A nanobody against an XRE family plasmid maintenance antidote protein

The target was the XRE family plasmid maintenance system antidote protein from Alphaproteobacteria, with this sequence: MVAVHPGRILKRELEARAMSANRLAIALRLPSGRITDILNGKRGISPETALRLGRYFGNEPRFWMNLQSTYELAVAEREIGEKIIAEITPDAA

The starting nanobody, numbered sequentially along its chain, was: QVQLQESGGGLVQAGGSLRLSCAASGNTSSIWIHGWYRQAPGKERELVASITDDGEADYADSVKGRFTISRDNAKNTVYLQMNSLKPEDTAVYYCAALASLSAVPDVSLGSPYNYWGQGTQVTVSS

Every structure and outcome here came from computational prediction, and none was measured in an experiment.

The first trial combined L101I, P105K, D106S and L109P, all in the binder's CDR3. Leu101 lay against the target's Glu13, Phe57, Asn59, Phe63 and Trp64, its backbone hydrogen-bonded to Glu13, while the other three had no lasting contact. Where these mutations were made, predicted affinity climbed, and this became the working design. Ile101 kept the same partners. Elsewhere, the binder's Val107 reached target Arg62, and its Pro112 and Tyr113 reached target Met1, while its Asp58 lost backbone hydrogen bonds. The loop may have settled better, but no single mutation could be credited.

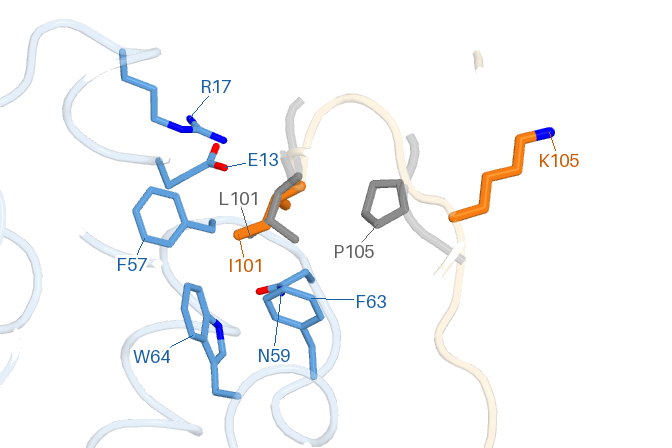
L101I and P105K with target Glu13, Phe57, Phe63 and Trp64; old side chains are gray, new ones orange and target residues blue. These views use one predicted model apiece and draw its polar contacts as dashes; the text counts only contacts that most of the models share.

Next came D54L and L98D. In CDR2, Asp54 formed a salt bridge with target Arg8, and in CDR3, Leu98 rested on target Ile9 and Phe63. With both engineered in, the target was predicted to find the binder a looser partner. No reliable binding position emerged. Removing a charge pair could have hurt, as could placing a carboxylate against a hydrophobic patch.

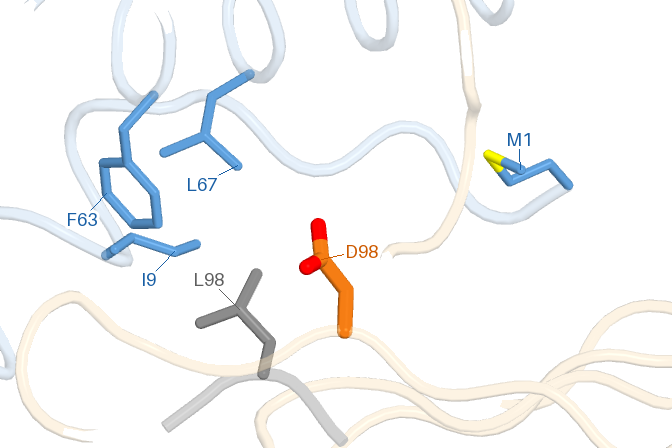
L98D with target Ile9 and Phe63.

L98Y changed only that leucine, the one on target Ile9 and Phe63. With the working design as the baseline, it lowered predicted affinity. Again the complex could not be placed with confidence. Since both aspartate and tyrosine had fared poorly, the site probably suited a nonpolar side chain of moderate size.

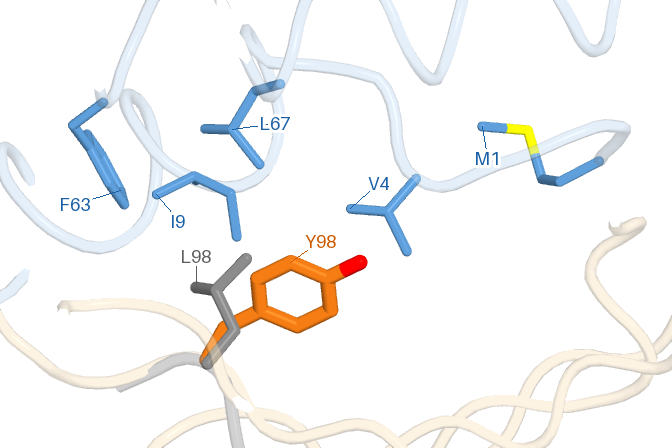
L98Y with target Val4, Ile9 and Phe63.

S106T altered a CDR3 serine that had no persistent contact with the target. The predicted consequence for complex formation was essentially nil, so the serine stayed. Threonine found no partner either, and its extra methyl group presumably had room.

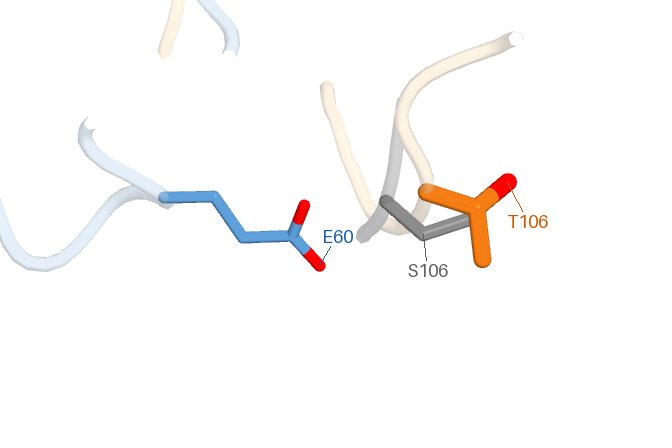
S106T with target Glu60.

The next trial brought together S50L, D58N, S108T and Y113H. In CDR2, Ser50 hydrogen-bonded to the backbone of target Val2, and Asp58 leaned on that valine. In CDR3, Ser108 grazed target Asn66 and Tyr113 lay on target Met1. With these mutations, the modelled complex seemed more loosely bound. Leu50 and Asn58 both touched Val2, and Thr108 made a backbone hydrogen bond to Asn66, but the binder's His113 and Pro112 left Met1. An altered grip on the target's N-terminus was one possible cause.

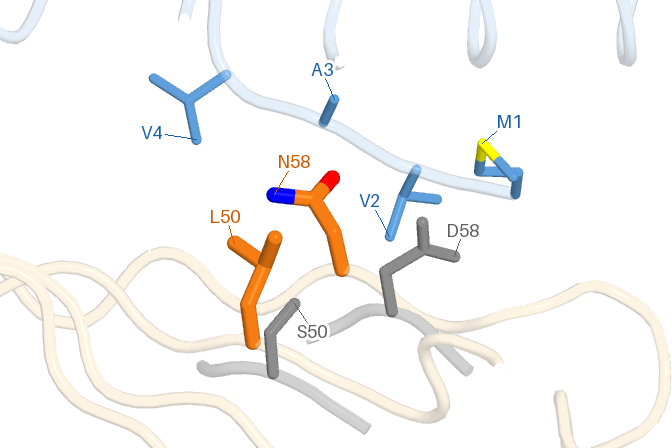
S50L and D58N with target Met1 through Val4.

D58N was then tried alone, replacing the aspartate beside target Val2. Predicted affinity afterward was about unchanged, and the mutation was not kept. Asn58 drifted off the target, and the binder's framework Leu47 picked up Val2. The binder's Ser50 lost its hydrogen bond, and its Pro112 and Tyr113 left target Met1. Those contacts therefore looked dispensable, which made them a weak explanation for the previous result.

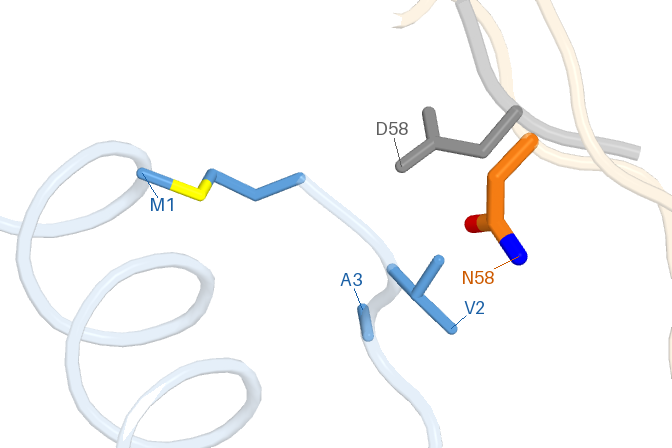
D58N with target Met1, Val2 and Ala3.

N114H changed a CDR3 asparagine that only brushed target Phe63. Where it was made, computed affinity climbed, and it joined the working design. His114 now sat against Phe63, plausibly because a flat ring covers an aromatic surface better than a small amide does. The binder's Lys105 also gained hydrogen bonds to the backbone of target Phe57 and Glu60, while several contacts with target Met1 disappeared.

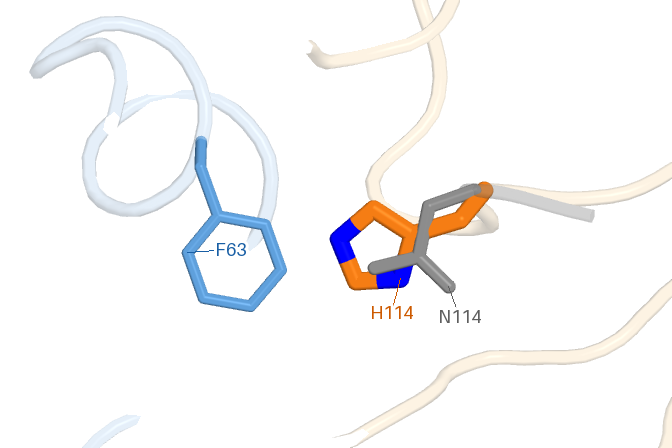
N114H with target Phe63.

D58S was paired with I101L. The binder's Asp58 now touched target Val2 and hydrogen-bonded to the backbone of Ala3, while its Ile101 occupied the target site around Phe57, Phe63 and Trp64. With this pair built in, the target was expected to find the binder a far looser partner. The model gave no dependable arrangement. Leucine had reached that same site in the starting design, so a simple failure to fit seemed unlikely, and the blame could not be divided.

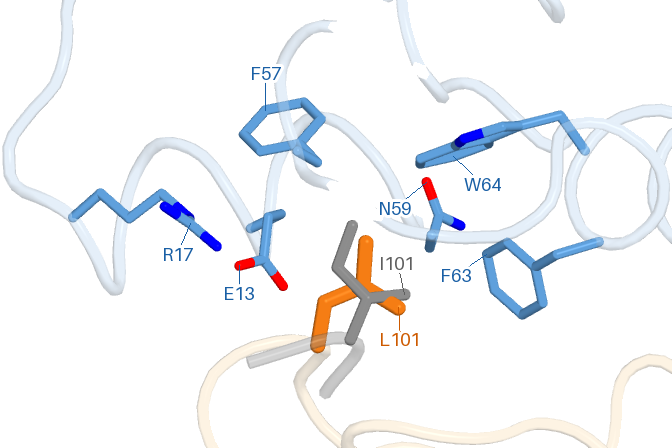
I101L with target Glu13, Phe57, Phe63 and Trp64.

D58R reversed the charge of the same aspartate, next to target Val2 and Ala3. Against the working design, it raised predicted affinity and was carried forward. Arg58 stretched across target Val2 and Val4, and the binder's Trp32 traded target Ile9 for Ala16. The new positive charge sat near target Arg8, which would ordinarily be unfavorable, so the benefit probably came from the long side chain covering the valines.

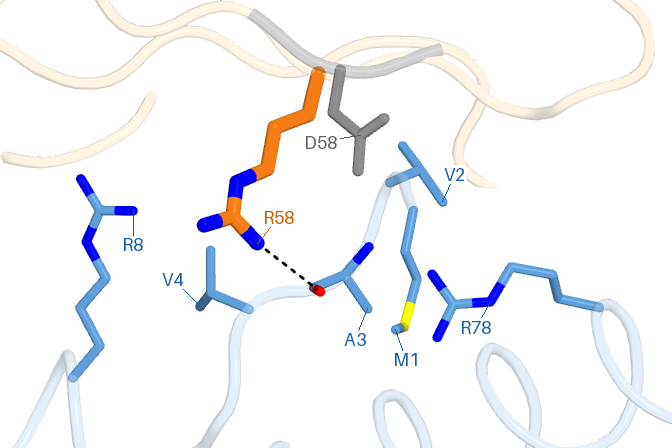
D58R with target Val2, Val4 and Arg8.

Then came W32Y, I101L, K105R and V107S. In CDR1, Trp32 covered target Arg12, Glu13 and Ala16. In CDR3, Ile101 held its aromatic site, Lys105 touched target Asn59 and bonded to the backbone of Phe57 and Glu60, and Val107 lay on target Glu60, Arg62 and Phe63. The predicted consequence for complex formation was a large loss. No trustworthy structure resulted. Several packing surfaces had changed at once, and any could have been responsible.

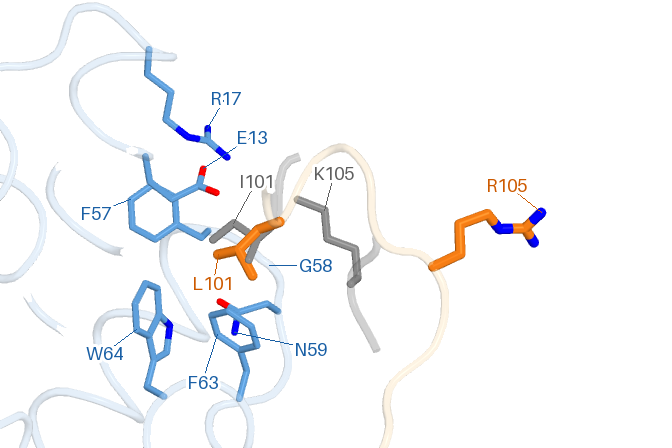
I101L and K105R with target Phe57, Asn59, Phe63 and Trp64.

W32D came with S102H. The binder's Trp32 lay over target Arg12, Glu13 and Ala16, and its CDR3 Ser102 made only glancing contact with target Glu13 and Arg17. With these mutations, the modelled complex seemed much more loosely bound. Its geometry was left uncertain. Aspartate lacked the broad indole surface and histidine might have crowded the helix, but this trial could not separate those effects.

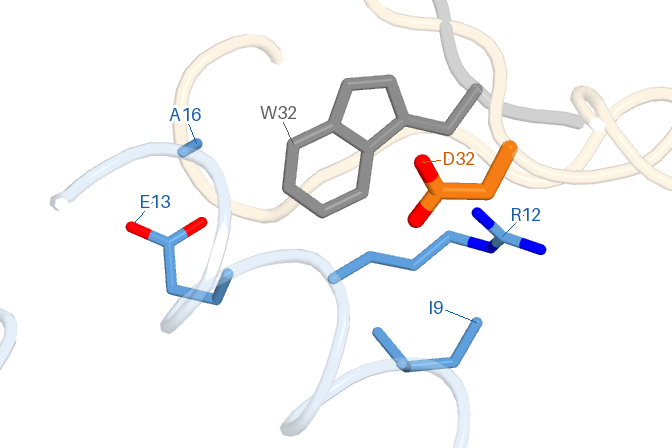
W32D with target Arg12, Glu13 and Ala16.

V107S and S111T both fell in CDR3. Val107 rested on target Glu60, Arg62 and Phe63, and the backbone of Ser111 hydrogen-bonded to target Asn66. Predicted affinity after the pair was reduced. Thr111 preserved its bond, but Ser107 barely reached the surface, and the binder's Ser108 lost its own backbone bond to Asn66. Less nonpolar cover over Phe63 was a reasonable explanation, though the threonine could have contributed.

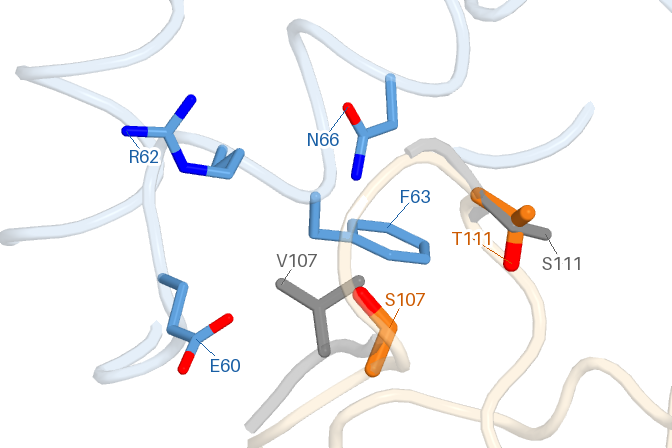
V107S and S111T with target Arg62, Phe63 and Asn66.

The following trial joined D53Q with I101V. In CDR2, Asp53 formed a salt bridge with target Arg12, while the binder's Ile101 sat among target Phe57, Phe63 and Trp64. Where these mutations were made, predicted affinity fell steeply. The binder had no convincing placement. Glutamine gave up the charge and valine gave up a carbon at the aromatic site, and either loss might have mattered.

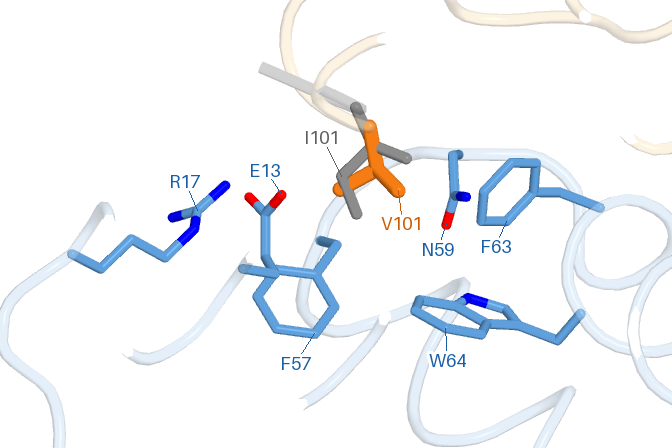
I101V with target Phe57, Phe63 and Trp64.

S100D replaced a CDR3 serine that hydrogen-bonded to target Glu13. With it engineered in, the target was predicted to find the binder a much looser partner. No well-defined complex remained. The likely reason was that a hydroxyl can donate a hydrogen bond to glutamate, whereas a second carboxylate repels it.

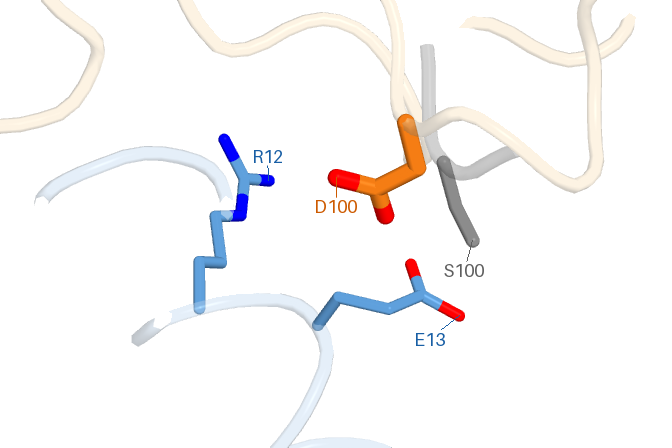
S100D with target Arg12 and Glu13.

Y59F and G110D changed two peripheral positions. In CDR2, Tyr59 skimmed target Met1 and Val2, and in CDR3, Gly110 skimmed target Asn66. With the working design as the baseline, the pair raised predicted affinity, and both were kept. Phe59 and Asp110 touched the target just as lightly, and the binder's Val107 lost contact with target Glu60. The contacts did not explain the gain.

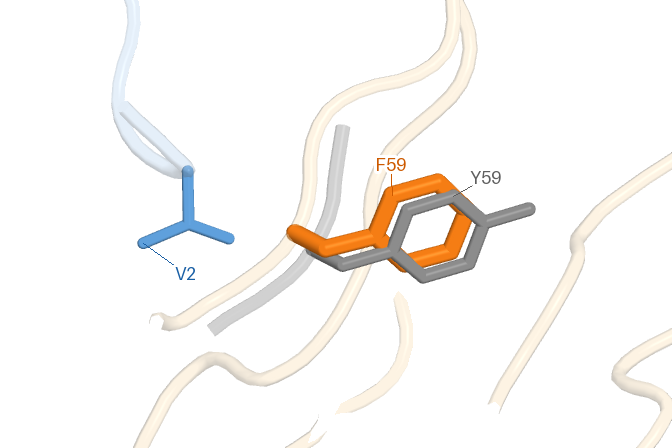
Y59F with target Val2.

I101P was combined with P112L in CDR3. Ile101 occupied the aromatic site and bonded through its backbone to target Glu13, while Pro112 lay on target Phe63, Asn66 and Leu67. The predicted consequence for complex formation was a heavy loss. Pro101, which has no backbone amide hydrogen, lost the Glu13 bond and also left target Phe57. Leu112 exchanged Phe63 for target Met1, and the binder's framework Asp61 lost a salt bridge with target Arg78. New bonds from the binder's Trp32 and Val107 evidently did not make up for what was probably a disturbed loop.

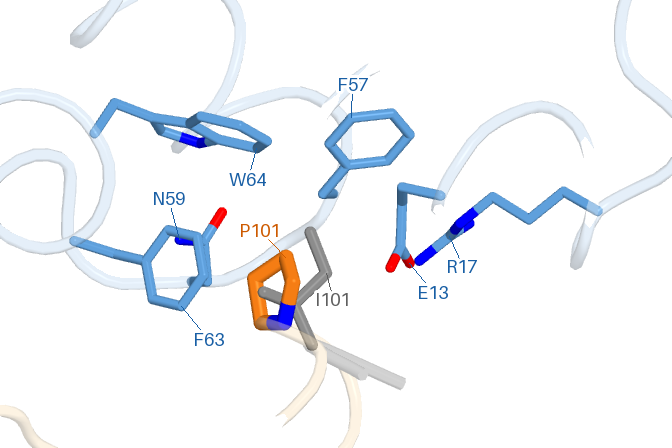
I101P with target Glu13, Phe57, Phe63 and Trp64.

W32D then returned by itself, at a point when the binder's Trp32 lay mainly on target Arg12. With this mutation, the modelled complex seemed far more loosely bound. No credible arrangement was found. Although aspartate might have paired with arginine, the result suggested that the position needed a broad packing surface, and nearby target Glu13 may have disfavored an acid.

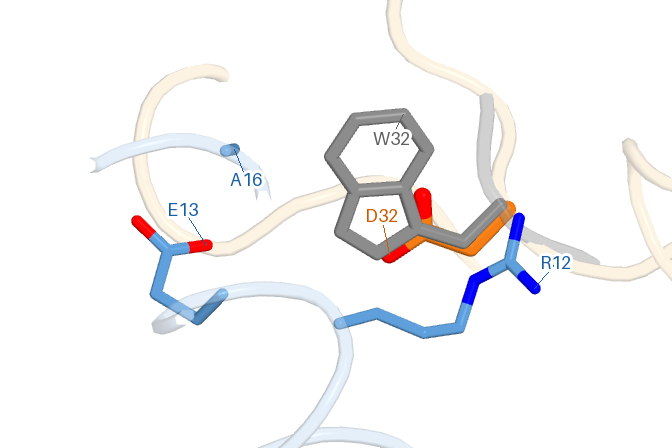
W32D with target Arg12, Glu13 and Ala16.

S106N altered a CDR3 serine that by now just grazed target Glu60. Predicted affinity afterward was sharply reduced. Asn106 made no lasting contact, and the changes appeared farther away. The binder's Arg58 lost its hold on target Met1 and Val4 and approached the like charge of target Arg78, whose salt bridge with binder Asp61 broke. The binder seemed to have shifted, but the local contacts did not say why, particularly as threonine had been tolerated earlier.

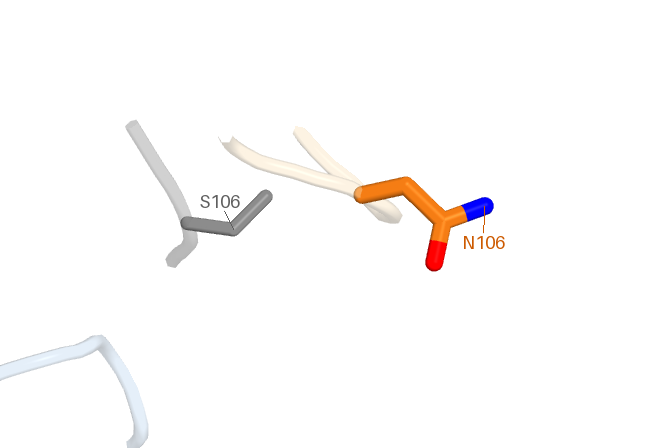
S106N, with the old binder laid onto the new pose and no target residue close enough to draw.

E56S was tried with S111T. In CDR2, Glu56 formed a salt bridge with target Arg8, and the backbone of binder Ser111 bonded to target Asn66. Where these mutations were made, predicted affinity dropped a long way. Ser56 no longer reached the target, while Thr111 kept its bond. The binder's Arg58 and Lys105 lost hydrogen bonds to the backbone of target Met1 and Phe57, respectively. The missing salt bridge was the obvious suspect, but S111T had now appeared in two weaker designs and never alone.

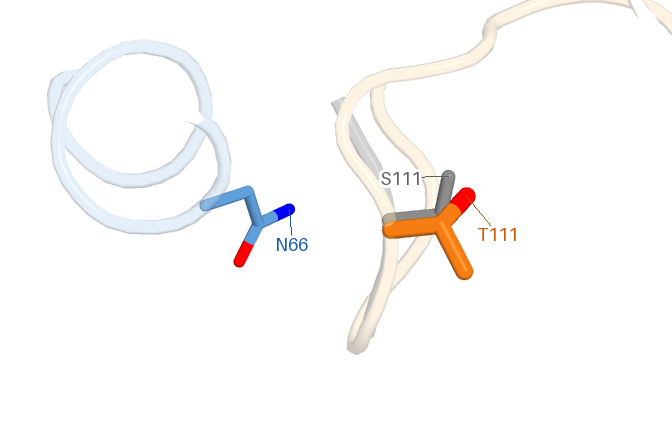
S111T with target Asn66.

The best design overall carried L101I, P105K, D106S, L109P, N114H, D58R, Y59F and G110D. It was predicted to bind far better than the start, with a confidently modelled interface, and its sequence was: QVQLQESGGGLVQAGGSLRLSCAASGNTSSIWIHGWYRQAPGKERELVASITDDGEARFADSVKGRFTISRDNAKNTVYLQMNSLKPEDTAVYYCAALASISAVKSVSPDSPYHYWGQGTQVTVSS

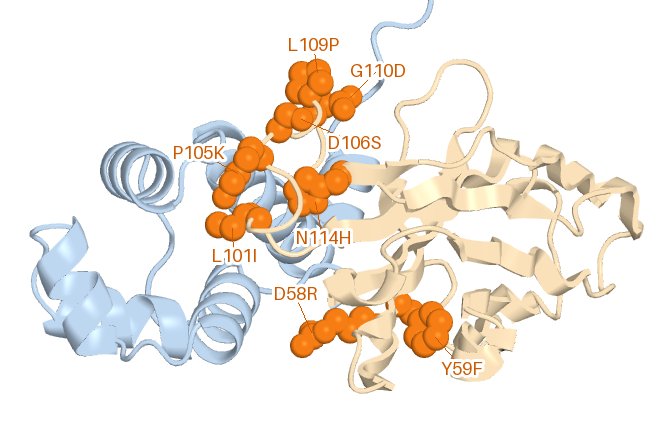
The final complex, with the target pale blue, the binder pale orange and side chains that differ from the start as orange spheres.

So what did this target want from a binder? The predictions favored nonpolar and ring side chains around its Phe63, supplied by the binder's Leu98, Ile101, Val107, Pro112 and His114, with Ile101 also reaching target Phe57 and Trp64. They favored a hydrogen-bond donor at binder position 100 facing target Glu13, a broad aromatic at 32 over target Arg12, and a long side chain at 58 across target Val2 and Val4. The best model also paired the binder's Asp53 with target Arg12, and its Asp54 and Glu56 with target Arg8, although those acids were only ever changed alongside other mutations.

Taken singly, the predictions argued against aspartate at binder positions 32 and 100, tyrosine at 98 and asparagine at 106. Less directly, they argued against replacing Ile101, shrinking Val107 or removing the acids that faced the target's arginines.